The target is a bacterial nucleotidyltransferase domain-containing protein.

Target sequence: MVKTKTEIRSIIEDSIRYLRNKISISSAYLFGSYASGTAGAWSDIDLAVFSRDADKMKIEDKAKLASELRLRCHTEVELHIFPQRALKEARTTNFYGYILKTGKKVF

Starting antibody Fv, numbered sequentially along each chain: VH: QVQLVQSGAEVKKPGASVKVSCKASGYTSTSNDIHWVRQAPGQGLEWMGEIDREIGLTNYNEKFKSRVTMTRDTSTSTVYMELSSLRSEDTAVYYCARSYILVGFGLWGQGTTVTVSS VL: DIQMTQSPSSLSASVGDRVTITCRASQGVDLFTAWYQQKPGKAPKLLIYSDDRLFTGVPSRFSGSGSGTDFTFTISSLQPEDIATYYCQQEYLQVPTFGQGTKLEIK

In silico complex, binder last:
Amino acid sequence: MVKTKTEIRSIIEDSIRYLRNKISISSAYLFGSYASGTAGAWSDIDLAVFSRDADKMKIEDKAKLASELRLRCHTEVELHIFPQRALKEARTTNFYGYILKTGKKVF
Amino acid sequence: QVQLVQSGAEVKKPGASVKVSCKASGYTSTSNDIHWVRQAPGQGLEWMGEIDREIGLTNYNEKFKSRVTMTRDTSTSTVYMELSSLRSEDTAVYYCARSYILVGFGLWGQGTTVTVSS
Amino acid sequence: DIQMTQSPSSLSASVGDRVTITCRASQGVDLFTAWYQQKPGKAPKLLIYSDDRLFTGVPSRFSGSGSGTDFTFTISSLQPEDIATYYCQQEYLQVPTFGQGTKLEIK
Repeated sequence: MVKTKTEIRSIIEDSIRYLRNKISISSAYLFGSYASGTAGAWSDIDLAVFSRDADKMKIEDKAKLASELRLRCHTEVELHIFPQRALKEARTTNFYGYILKTGKKVF
Repeated sequence: QVQLVQSGAEVKKPGASVKVSCKASGYTSTSNDIHWVRQAPGQGLEWMGEIDREIGLTNYNEKFKSRVTMTRDTSTSTVYMELSSLRSEDTAVYYCARSYILVGFGLWGQGTTVTVSS
Repeated sequence: DIQMTQSPSSLSASVGDRVTITCRASQGVDLFTAWYQQKPGKAPKLLIYSDDRLFTGVPSRFSGSGSGTDFTFTISSLQPEDIATYYCQQEYLQVPTFGQGTKLEIK
């Protein structure tokens, strides 16, 4: 089932509240199909988090946090943890630029 | 306990500039964005722009882009909004504010009155 | 660009009345709304965020709802301390936009 606006809101709020106790969050964006209104029944919820802590995290640490978040939300949240400096590296031709241009700022 | 404390009232002549400060105090793990919103007497709220207080990245309302500059000083947790080429229409209360989750400004400064008169 | 049109621009009601204020966005996107109360000489206070979530410390007589382009703010039983101007807000492509305000007075 495609998630409703209210379900997406709850997932985002729960995600932010959980994550802000684990890592710093400079800003966060909902992007992808739920941000553009093109979500299907099997679409992930794409959540980008820009964090000062990202460069200090090993791949395993990021994967663990993403796993814990999915368990908390009982759904397929696709967590993307980026370094804070990526906000300055955004360009129209790169992934950061896509997120910032098309995404919904949620934090 | 987080607070946003703004600099005091300003009286300016047309053509001058004004620089308003907004200092964050207290412990917080909130988002880095500080927004500026102004309100002319008897009028509604008008968003001017935002700045990331750590990296300095700005996003300005196109209406003000040619006259507004936002800066920060990370050592004092202070952001600044400077509006140049002042006109009488710029007479307003200027607020700084911080984002909450999704849509909404959950924390506001007390406001800074700027009066532009000859 | 999103324009936000509030209705009515002013309103008189009696203590105990149900008060309804509407906000219409100029484009039909799935946007979240916020609602603010502002008393003379004071900064705005966030009452409702993300369409219908009460901000910390806000009395339960305040509520929000809406979908598409039409959003509603309700005071279920008007109190004397609710005299204020109320603003809606949305954000599209990282640009916040406020409604023009509704001045609420007690008869």

Every structure and outcome here was predicted by computer, and nothing was measured in a laboratory.

The first round changed heavy-chain Asp52 to Asn, in CDR-H2, and predicted binding was far stronger. The aspartate had no steady partner, whereas the asparagine hydrogen-bonded to the backbone of target Ser26. Nearby, heavy-chain Asn32 gained a hydrogen bond to the backbone of target Ile25, and heavy-chain Glu54 gained one to target Ser26. An amide can donate hydrogen bonds where a carboxylate cannot, which probably suited this exposed backbone. This became the working design.

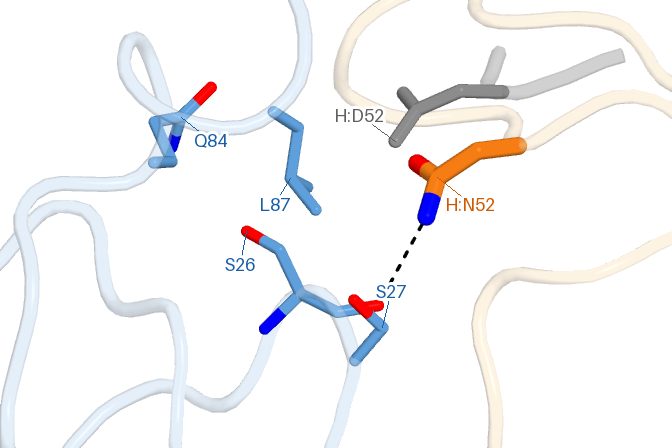
Heavy-chain Asp52 to Asn beside target Ser26, Ser27, Gln84 and Leu87, with the old side chain gray, the new one orange and target residues blue. These views use one predicted model apiece and draw its polar contacts as dashes; a bond that most other predictions lack is treated as absent in the text.

Round two made two heavy-chain swaps, Thr30 to Phe and Ile55 to Val, and the result was predicted to bind better. Position 30, in CDR-H1, only grazed target Phe107 either way. The smaller valine in CDR-H2 lost a backbone hydrogen bond to target Lys88 but packed against it, along with Gln84 and Leu87. Further off, light-chain Tyr49 gained contacts with target Glu13 and Arg17. The contacts did not single out either swap, and both were kept.

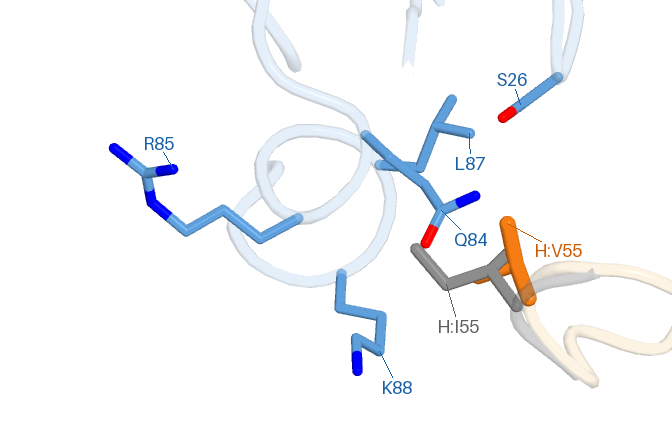
Heavy-chain Ile55 to Val among target Ser26, Gln84, Arg85, Leu87 and Lys88.

Next came light-chain Asp52 to Gly with light-chain Tyr92 to Asn. Predicted binding was far weaker, and the complex could not be modelled reliably. Asp52, in CDR-L2, had formed a salt bridge with target Arg9, which glycine cannot do. Tyr92, in CDR-L3, had no steady target contact. The missing charge was a plausible cause, though either swap could have contributed, and both were dropped.

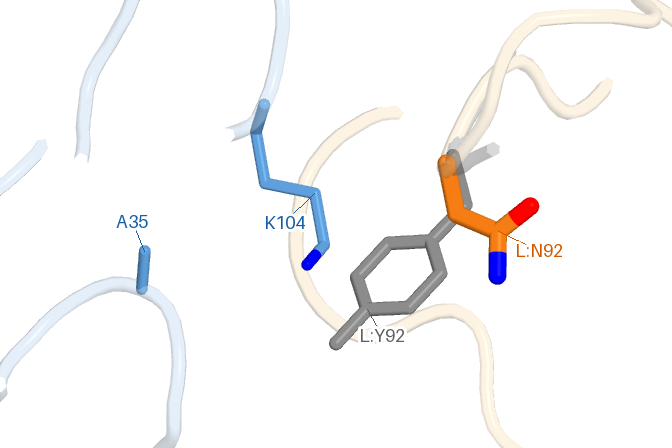
Light-chain Tyr92 to Asn, laid onto the earlier design's pose, near target Ala35 and Lys104.

In round four, heavy-chain Asn52 to Gln and Ile101 to Thr gave a variant predicted to bind worse. The longer glutamine bonded to target Tyr29 instead of the Ser26 backbone. Ile101, in CDR-H3, had rested against target Glu13, Ile16 and Phe107, while the smaller, more polar threonine held no steady contact. Its neighbor Leu102 also lost its packing on target Ile12. Both swaps seemed to loosen a close fit, and neither stayed.

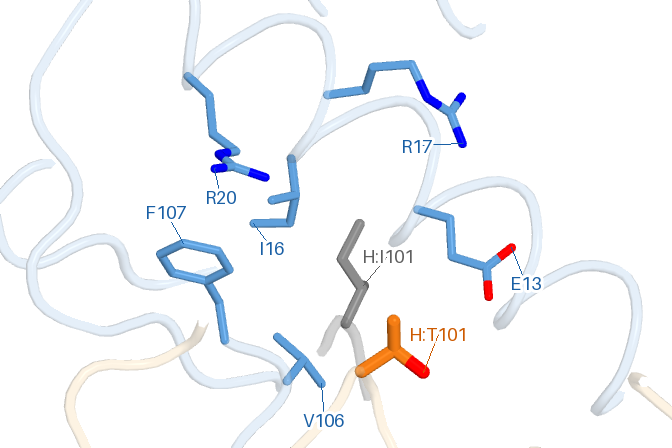
Heavy-chain Ile101 to Thr facing target Glu13, Ile16, Arg17, Arg20, Val106 and Phe107.

Round five returned heavy-chain Phe30 to Thr and changed heavy-chain Leu57 to Ala. Predicted binding was weaker. Position 30 again only brushed the target. Leu57, in CDR-H2, had packed against target Leu87, which alanine scarcely reached, and heavy-chain Glu54 lost its hydrogen bond to target Gln84. Less nonpolar contact might have explained the decline, but the reversal at 30 could not be excluded. The working design stood.

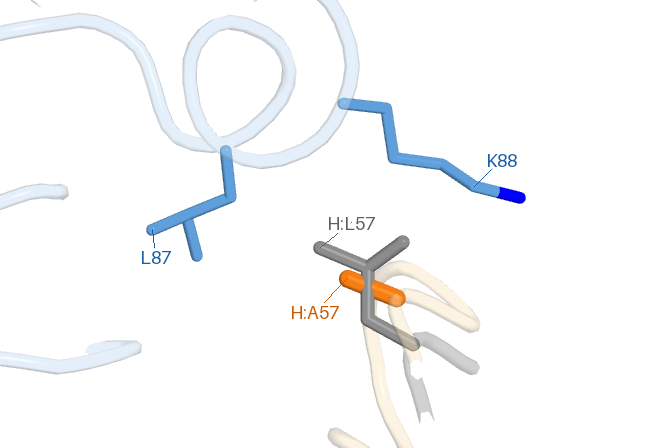
Heavy-chain Leu57 to Ala next to target Leu87 and Lys88.

With light-chain Ser50 to Asp and Tyr92 to Leu, the round-six variant was predicted to bind far worse. It had no dependable docked arrangement. Ser50 had sat against target Arg9, joined by a backbone hydrogen bond. An acid beside an arginine might sound attractive, but this one made three aspartates in a row in CDR-L2 and may have crowded the site. The effect of replacing Tyr92 could not be separated, and both swaps were discarded.

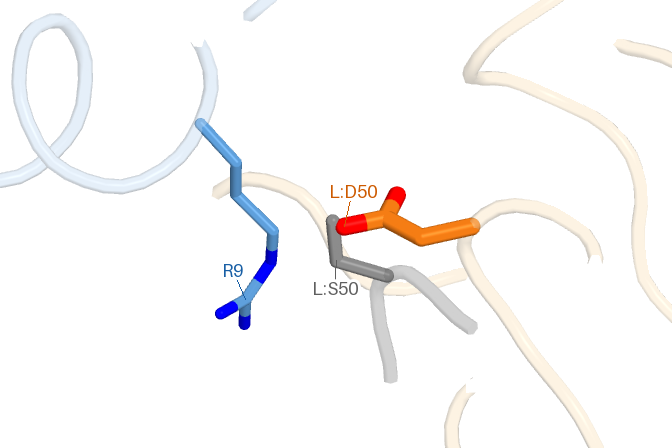
Light-chain Ser50 to Asp beside target Arg9.

The seventh round paired heavy-chain Ile101 to Asp with light-chain Tyr49 to Leu, and predicted binding became far weaker. The placement of the antibody was too uncertain to read new contacts. Aspartate put a negative charge where isoleucine had met nonpolar groups and the acidic target Glu13, probably a poor match. Leucine also lacked the hydroxyl of Tyr49, a framework residue that had hydrogen-bonded to target Glu13 and Arg17. Neither was adopted.

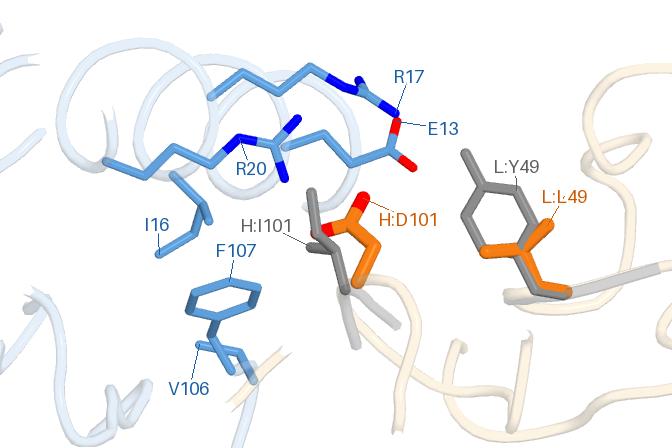
Heavy-chain Ile101 to Asp and light-chain Tyr49 to Leu, laid onto the earlier design's pose, with target Glu13, Ile16, Arg17, Arg20, Val106 and Phe107.

Heavy-chain Ile101 to Gln and light-chain Ser50 to Trp followed in round eight. This pair was predicted to bind far worse, with no trustworthy model of the complex. Glutamine brought a polar tip to the patch around target Ile16 and Phe107, and tryptophan brought a bulky ring where serine had fitted against target Arg9. Either could have disrupted the fit, and the working design was unchanged.

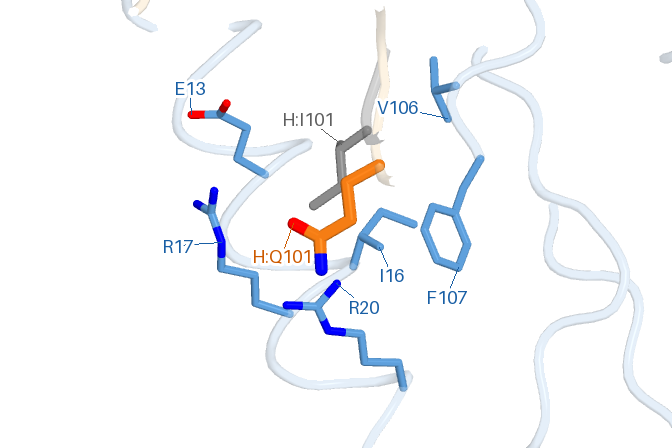
Heavy-chain Ile101 to Gln, laid onto the earlier design's pose, with target Glu13, Ile16, Arg17, Arg20, Val106 and Phe107.

Round nine tested light-chain Tyr92 to Arg alone, and predicted binding was weaker. The tyrosine had no steady partner, while the arginine placed a positive charge near target Lys104. Repulsion was one likely contributor. Since the earlier pairs that replaced Tyr92 also scored poorly, the ring may have helped shape the antibody's own loops as well. Tyrosine stayed.

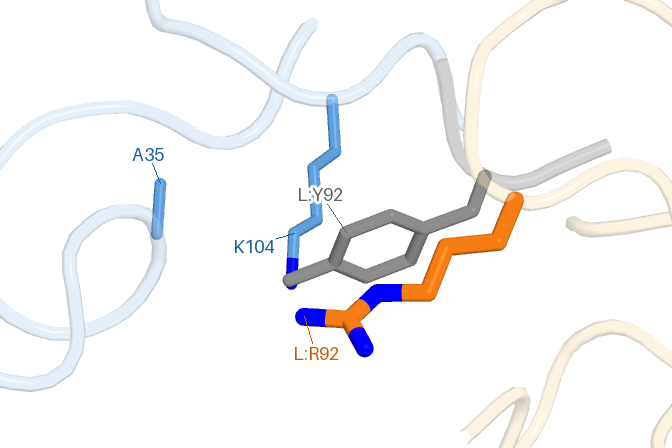
Light-chain Tyr92 to Arg near target Ala35 and Lys104.

Round ten combined heavy-chain Leu57 to Gly with light-chain Tyr49 to Leu, for a design predicted to bind worse. Glycine gave up the contact with target Leu87, and leucine gave up those with target Glu13 and Arg17. Neither swap was kept. The same leucine was present in round seven, so the milder decline here suggested that the aspartate at heavy-chain 101 had added to that larger loss.

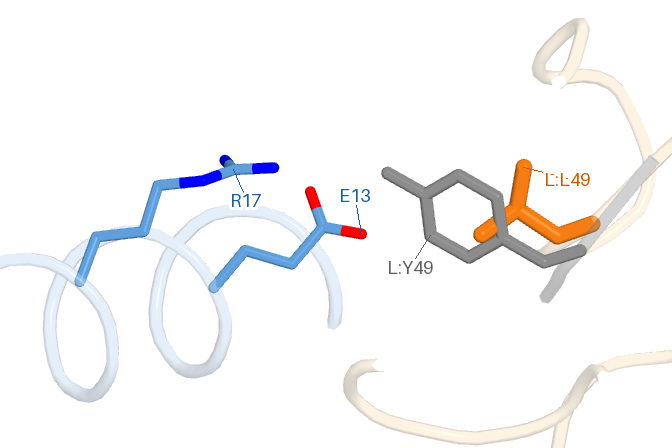
Light-chain Tyr49 to Leu opposite target Glu13 and Arg17.

When round eleven changed heavy-chain Ser31 to Met and light-chain Tyr92 to Trp, predicted binding was far weaker. No reliable complex emerged. Ser31, in CDR-H1, had lain against target Phe107, where methionine may have been too long. Tryptophan kept an aromatic ring at 92 but enlarged it, so crowding was possible there too. Both were set aside.

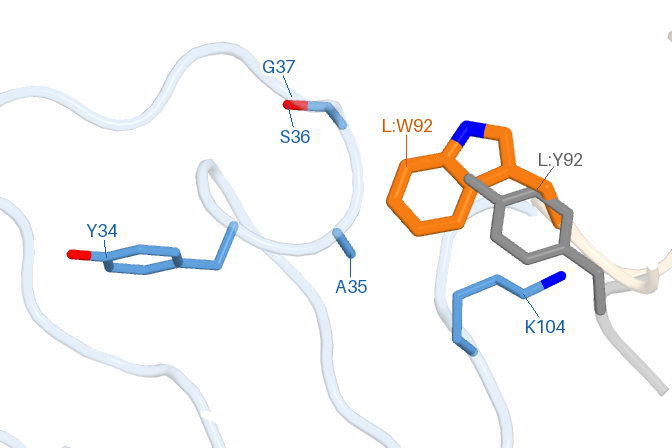
Light-chain Tyr92 to Trp near target Tyr34, Ala35, Ser36, Gly37 and Lys104.

Round twelve brought light-chain Phe32 to Tyr and Gln94 to Asn, and the variant was predicted to bind better. Phe32, in CDR-L1, had packed on target Lys104. Tyrosine kept that contact, added packing on target Lys5 and Arg9, and hydrogen-bonded to the Lys5 backbone. In CDR-L3, the shorter amide at 94 traded a bond to the backbone of target Leu100 for bonds to the backbone of Gly103 and Lys105. These gains apparently outweighed lost contacts, including those of light-chain Tyr49 with target Glu13. Both swaps entered the working design.

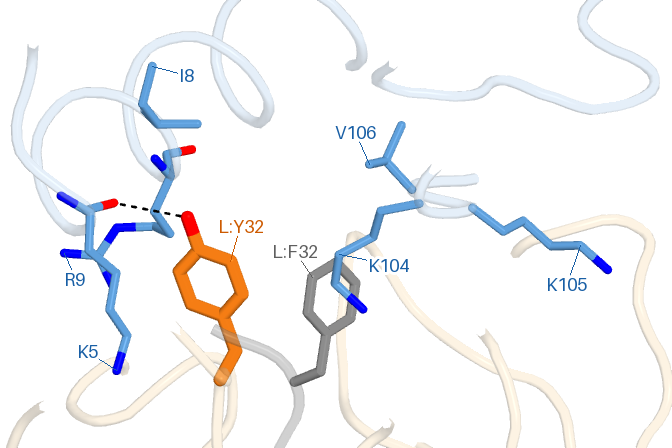
Light-chain Phe32 to Tyr among target Lys5, Ile8, Arg9, Lys104, Lys105 and Val106.

In round thirteen, light-chain Leu31 to Phe and Tyr49 to Lys made predicted binding stronger. Phe31 retained a backbone hydrogen bond to target Lys5 and took over the packing on target Lys104 from light-chain Tyr32. An aromatic face can lie well along a lysine's hydrocarbon stem. Tyr49 had by then been only skimming the target, and lysine likewise just grazed target Glu13, though its charge may have helped. Heavy-chain Leu102 also gained packing on that glutamate. The pair was carried forward.

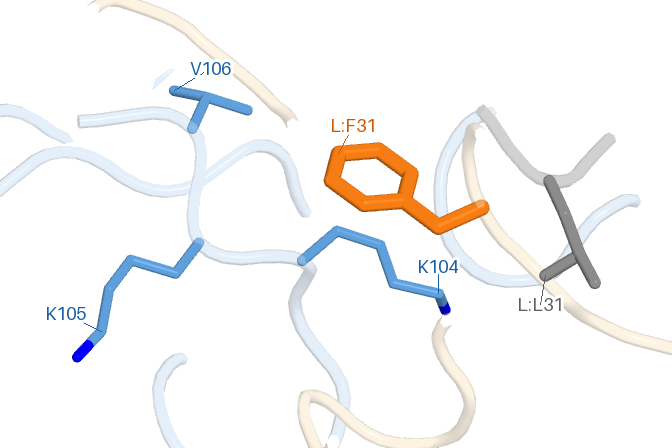
Light-chain Leu31 to Phe beside target Lys104, Lys105 and Val106.

Light-chain Phe31 to Tyr and Asn94 to Trp made up round fourteen. The variant was predicted to bind far worse, and its position on the target was uncertain. Tryptophan probably could not reproduce the small amide's bonds to the backbone of target Gly103 and Lys105. The added hydroxyl at 31, beside target Lys104, was a subtler change but was not tested alone. Neither was retained.

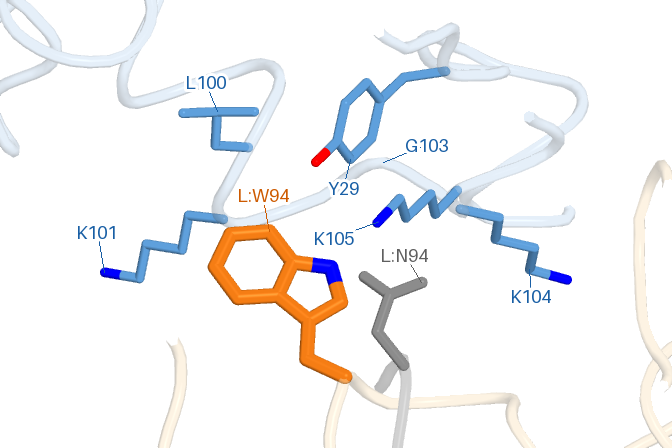
Light-chain Asn94 to Trp among target Tyr29, Leu100, Lys101, Gly103, Lys104 and Lys105.

For round fifteen, the swaps were heavy-chain Asp33 to Leu and Val55 to Thr, and predicted binding was far weaker. Leucine, in CDR-H1, still packed on target Lys105 but could not form the aspartate's salt bridge. Threonine, similar in shape to valine but polar, kept target Gln84 and lost Leu87 and Lys88. Both changes looked chemically mismatched, and the working design remained.

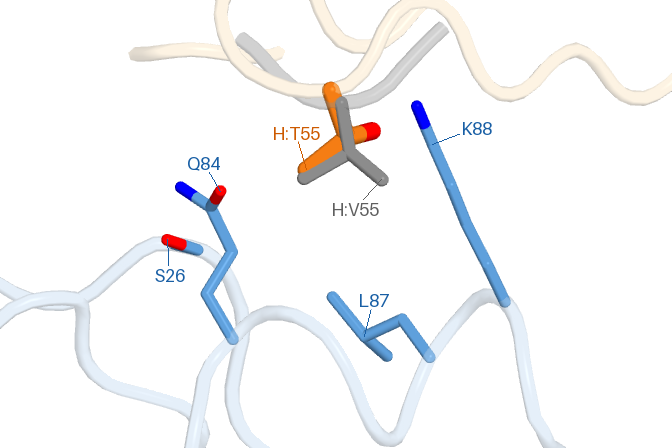
Heavy-chain Val55 to Thr among target Ser26, Gln84, Leu87 and Lys88.

Round sixteen changed heavy-chain Tyr100 to Phe and light-chain Asp52 to Phe, giving a variant predicted to bind far worse. Its binding geometry was unresolved. Tyr100, in CDR-H3, had only light contact with target Val106 and Phe107, whereas Asp52 had paired with target Arg9. As in round three, losing that salt bridge was a reasonable but unproven explanation. Both swaps were dropped.

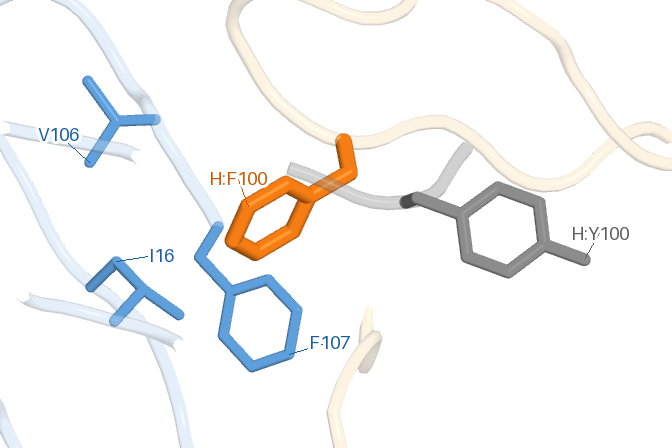
Heavy-chain Tyr100 to Phe, laid onto the earlier design's pose, near target Ile16, Val106 and Phe107.

The best design overall came from round thirteen and was predicted to bind far better than the start, with a confidently modelled interface. It carried heavy-chain Phe30, Asn52 and Val55, and light-chain Phe31, Tyr32, Lys49 and Asn94.

Final sequence: VH: QVQLVQSGAEVKKPGASVKVSCKASGYTSFSNDIHWVRQAPGQGLEWMGEINREVGLTNYNEKFKSRVTMTRDTSTSTVYMELSSLRSEDTAVYYCARSYILVGFGLWGQGTTVTVSS VL: DIQMTQSPSSLSASVGDRVTITCRASQGVDFYTAWYQQKPGKAPKLLIKSDDRLFTGVPSRFSGSGSGTDFTFTISSLQPEDIATYYCQQEYLNVPTFGQGTKLEIK

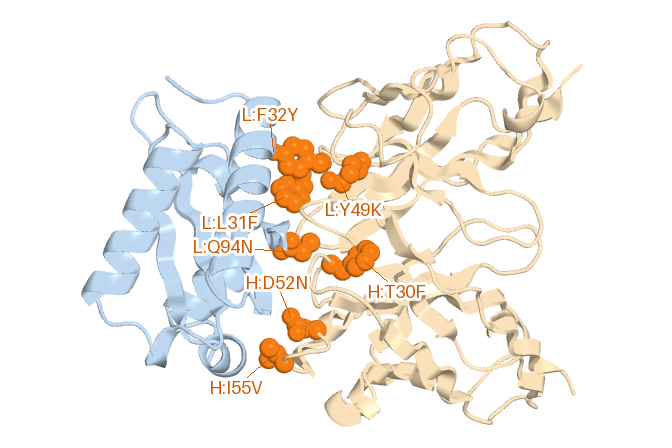
The whole final complex, with the target pale blue, the binder pale orange and side chains that differ from the start as orange spheres.

So what did this target want? The predictions favored short amides facing its exposed backbone: heavy-chain Asn52 at target Ser26, the only gain traced to a single swap, and light-chain Asn94 at target Gly103 and Lys105. They favored acids opposite its basic residues, with heavy-chain Asp33 and Glu50 at target Lys105, heavy-chain Glu54 at target Arg52, and light-chain Asp30, Asp51 and Asp52 at target Lys104, Lys5 and Arg9, respectively.

Nonpolar side chains carried much of the rest. Heavy-chain Ile101 and Leu102 covered target Ile12, Ile16, Val106 and Phe107, heavy-chain Val55 met target Leu87 and Lys88, and the light-chain rings at 31 and 32 lay against target Lys104, Lys5 and Arg9.

With the caution that most swaps came in pairs, the predictions argued against polar residues at heavy-chain 55 and 101, trimming heavy-chain Leu57, enlarging the serines at heavy-chain 31 and light-chain 50, and adding bulk at light-chain 94. They also favored keeping the salt bridges and leaving light-chain Tyr92 in place, especially avoiding a positive charge there beside target Lys104.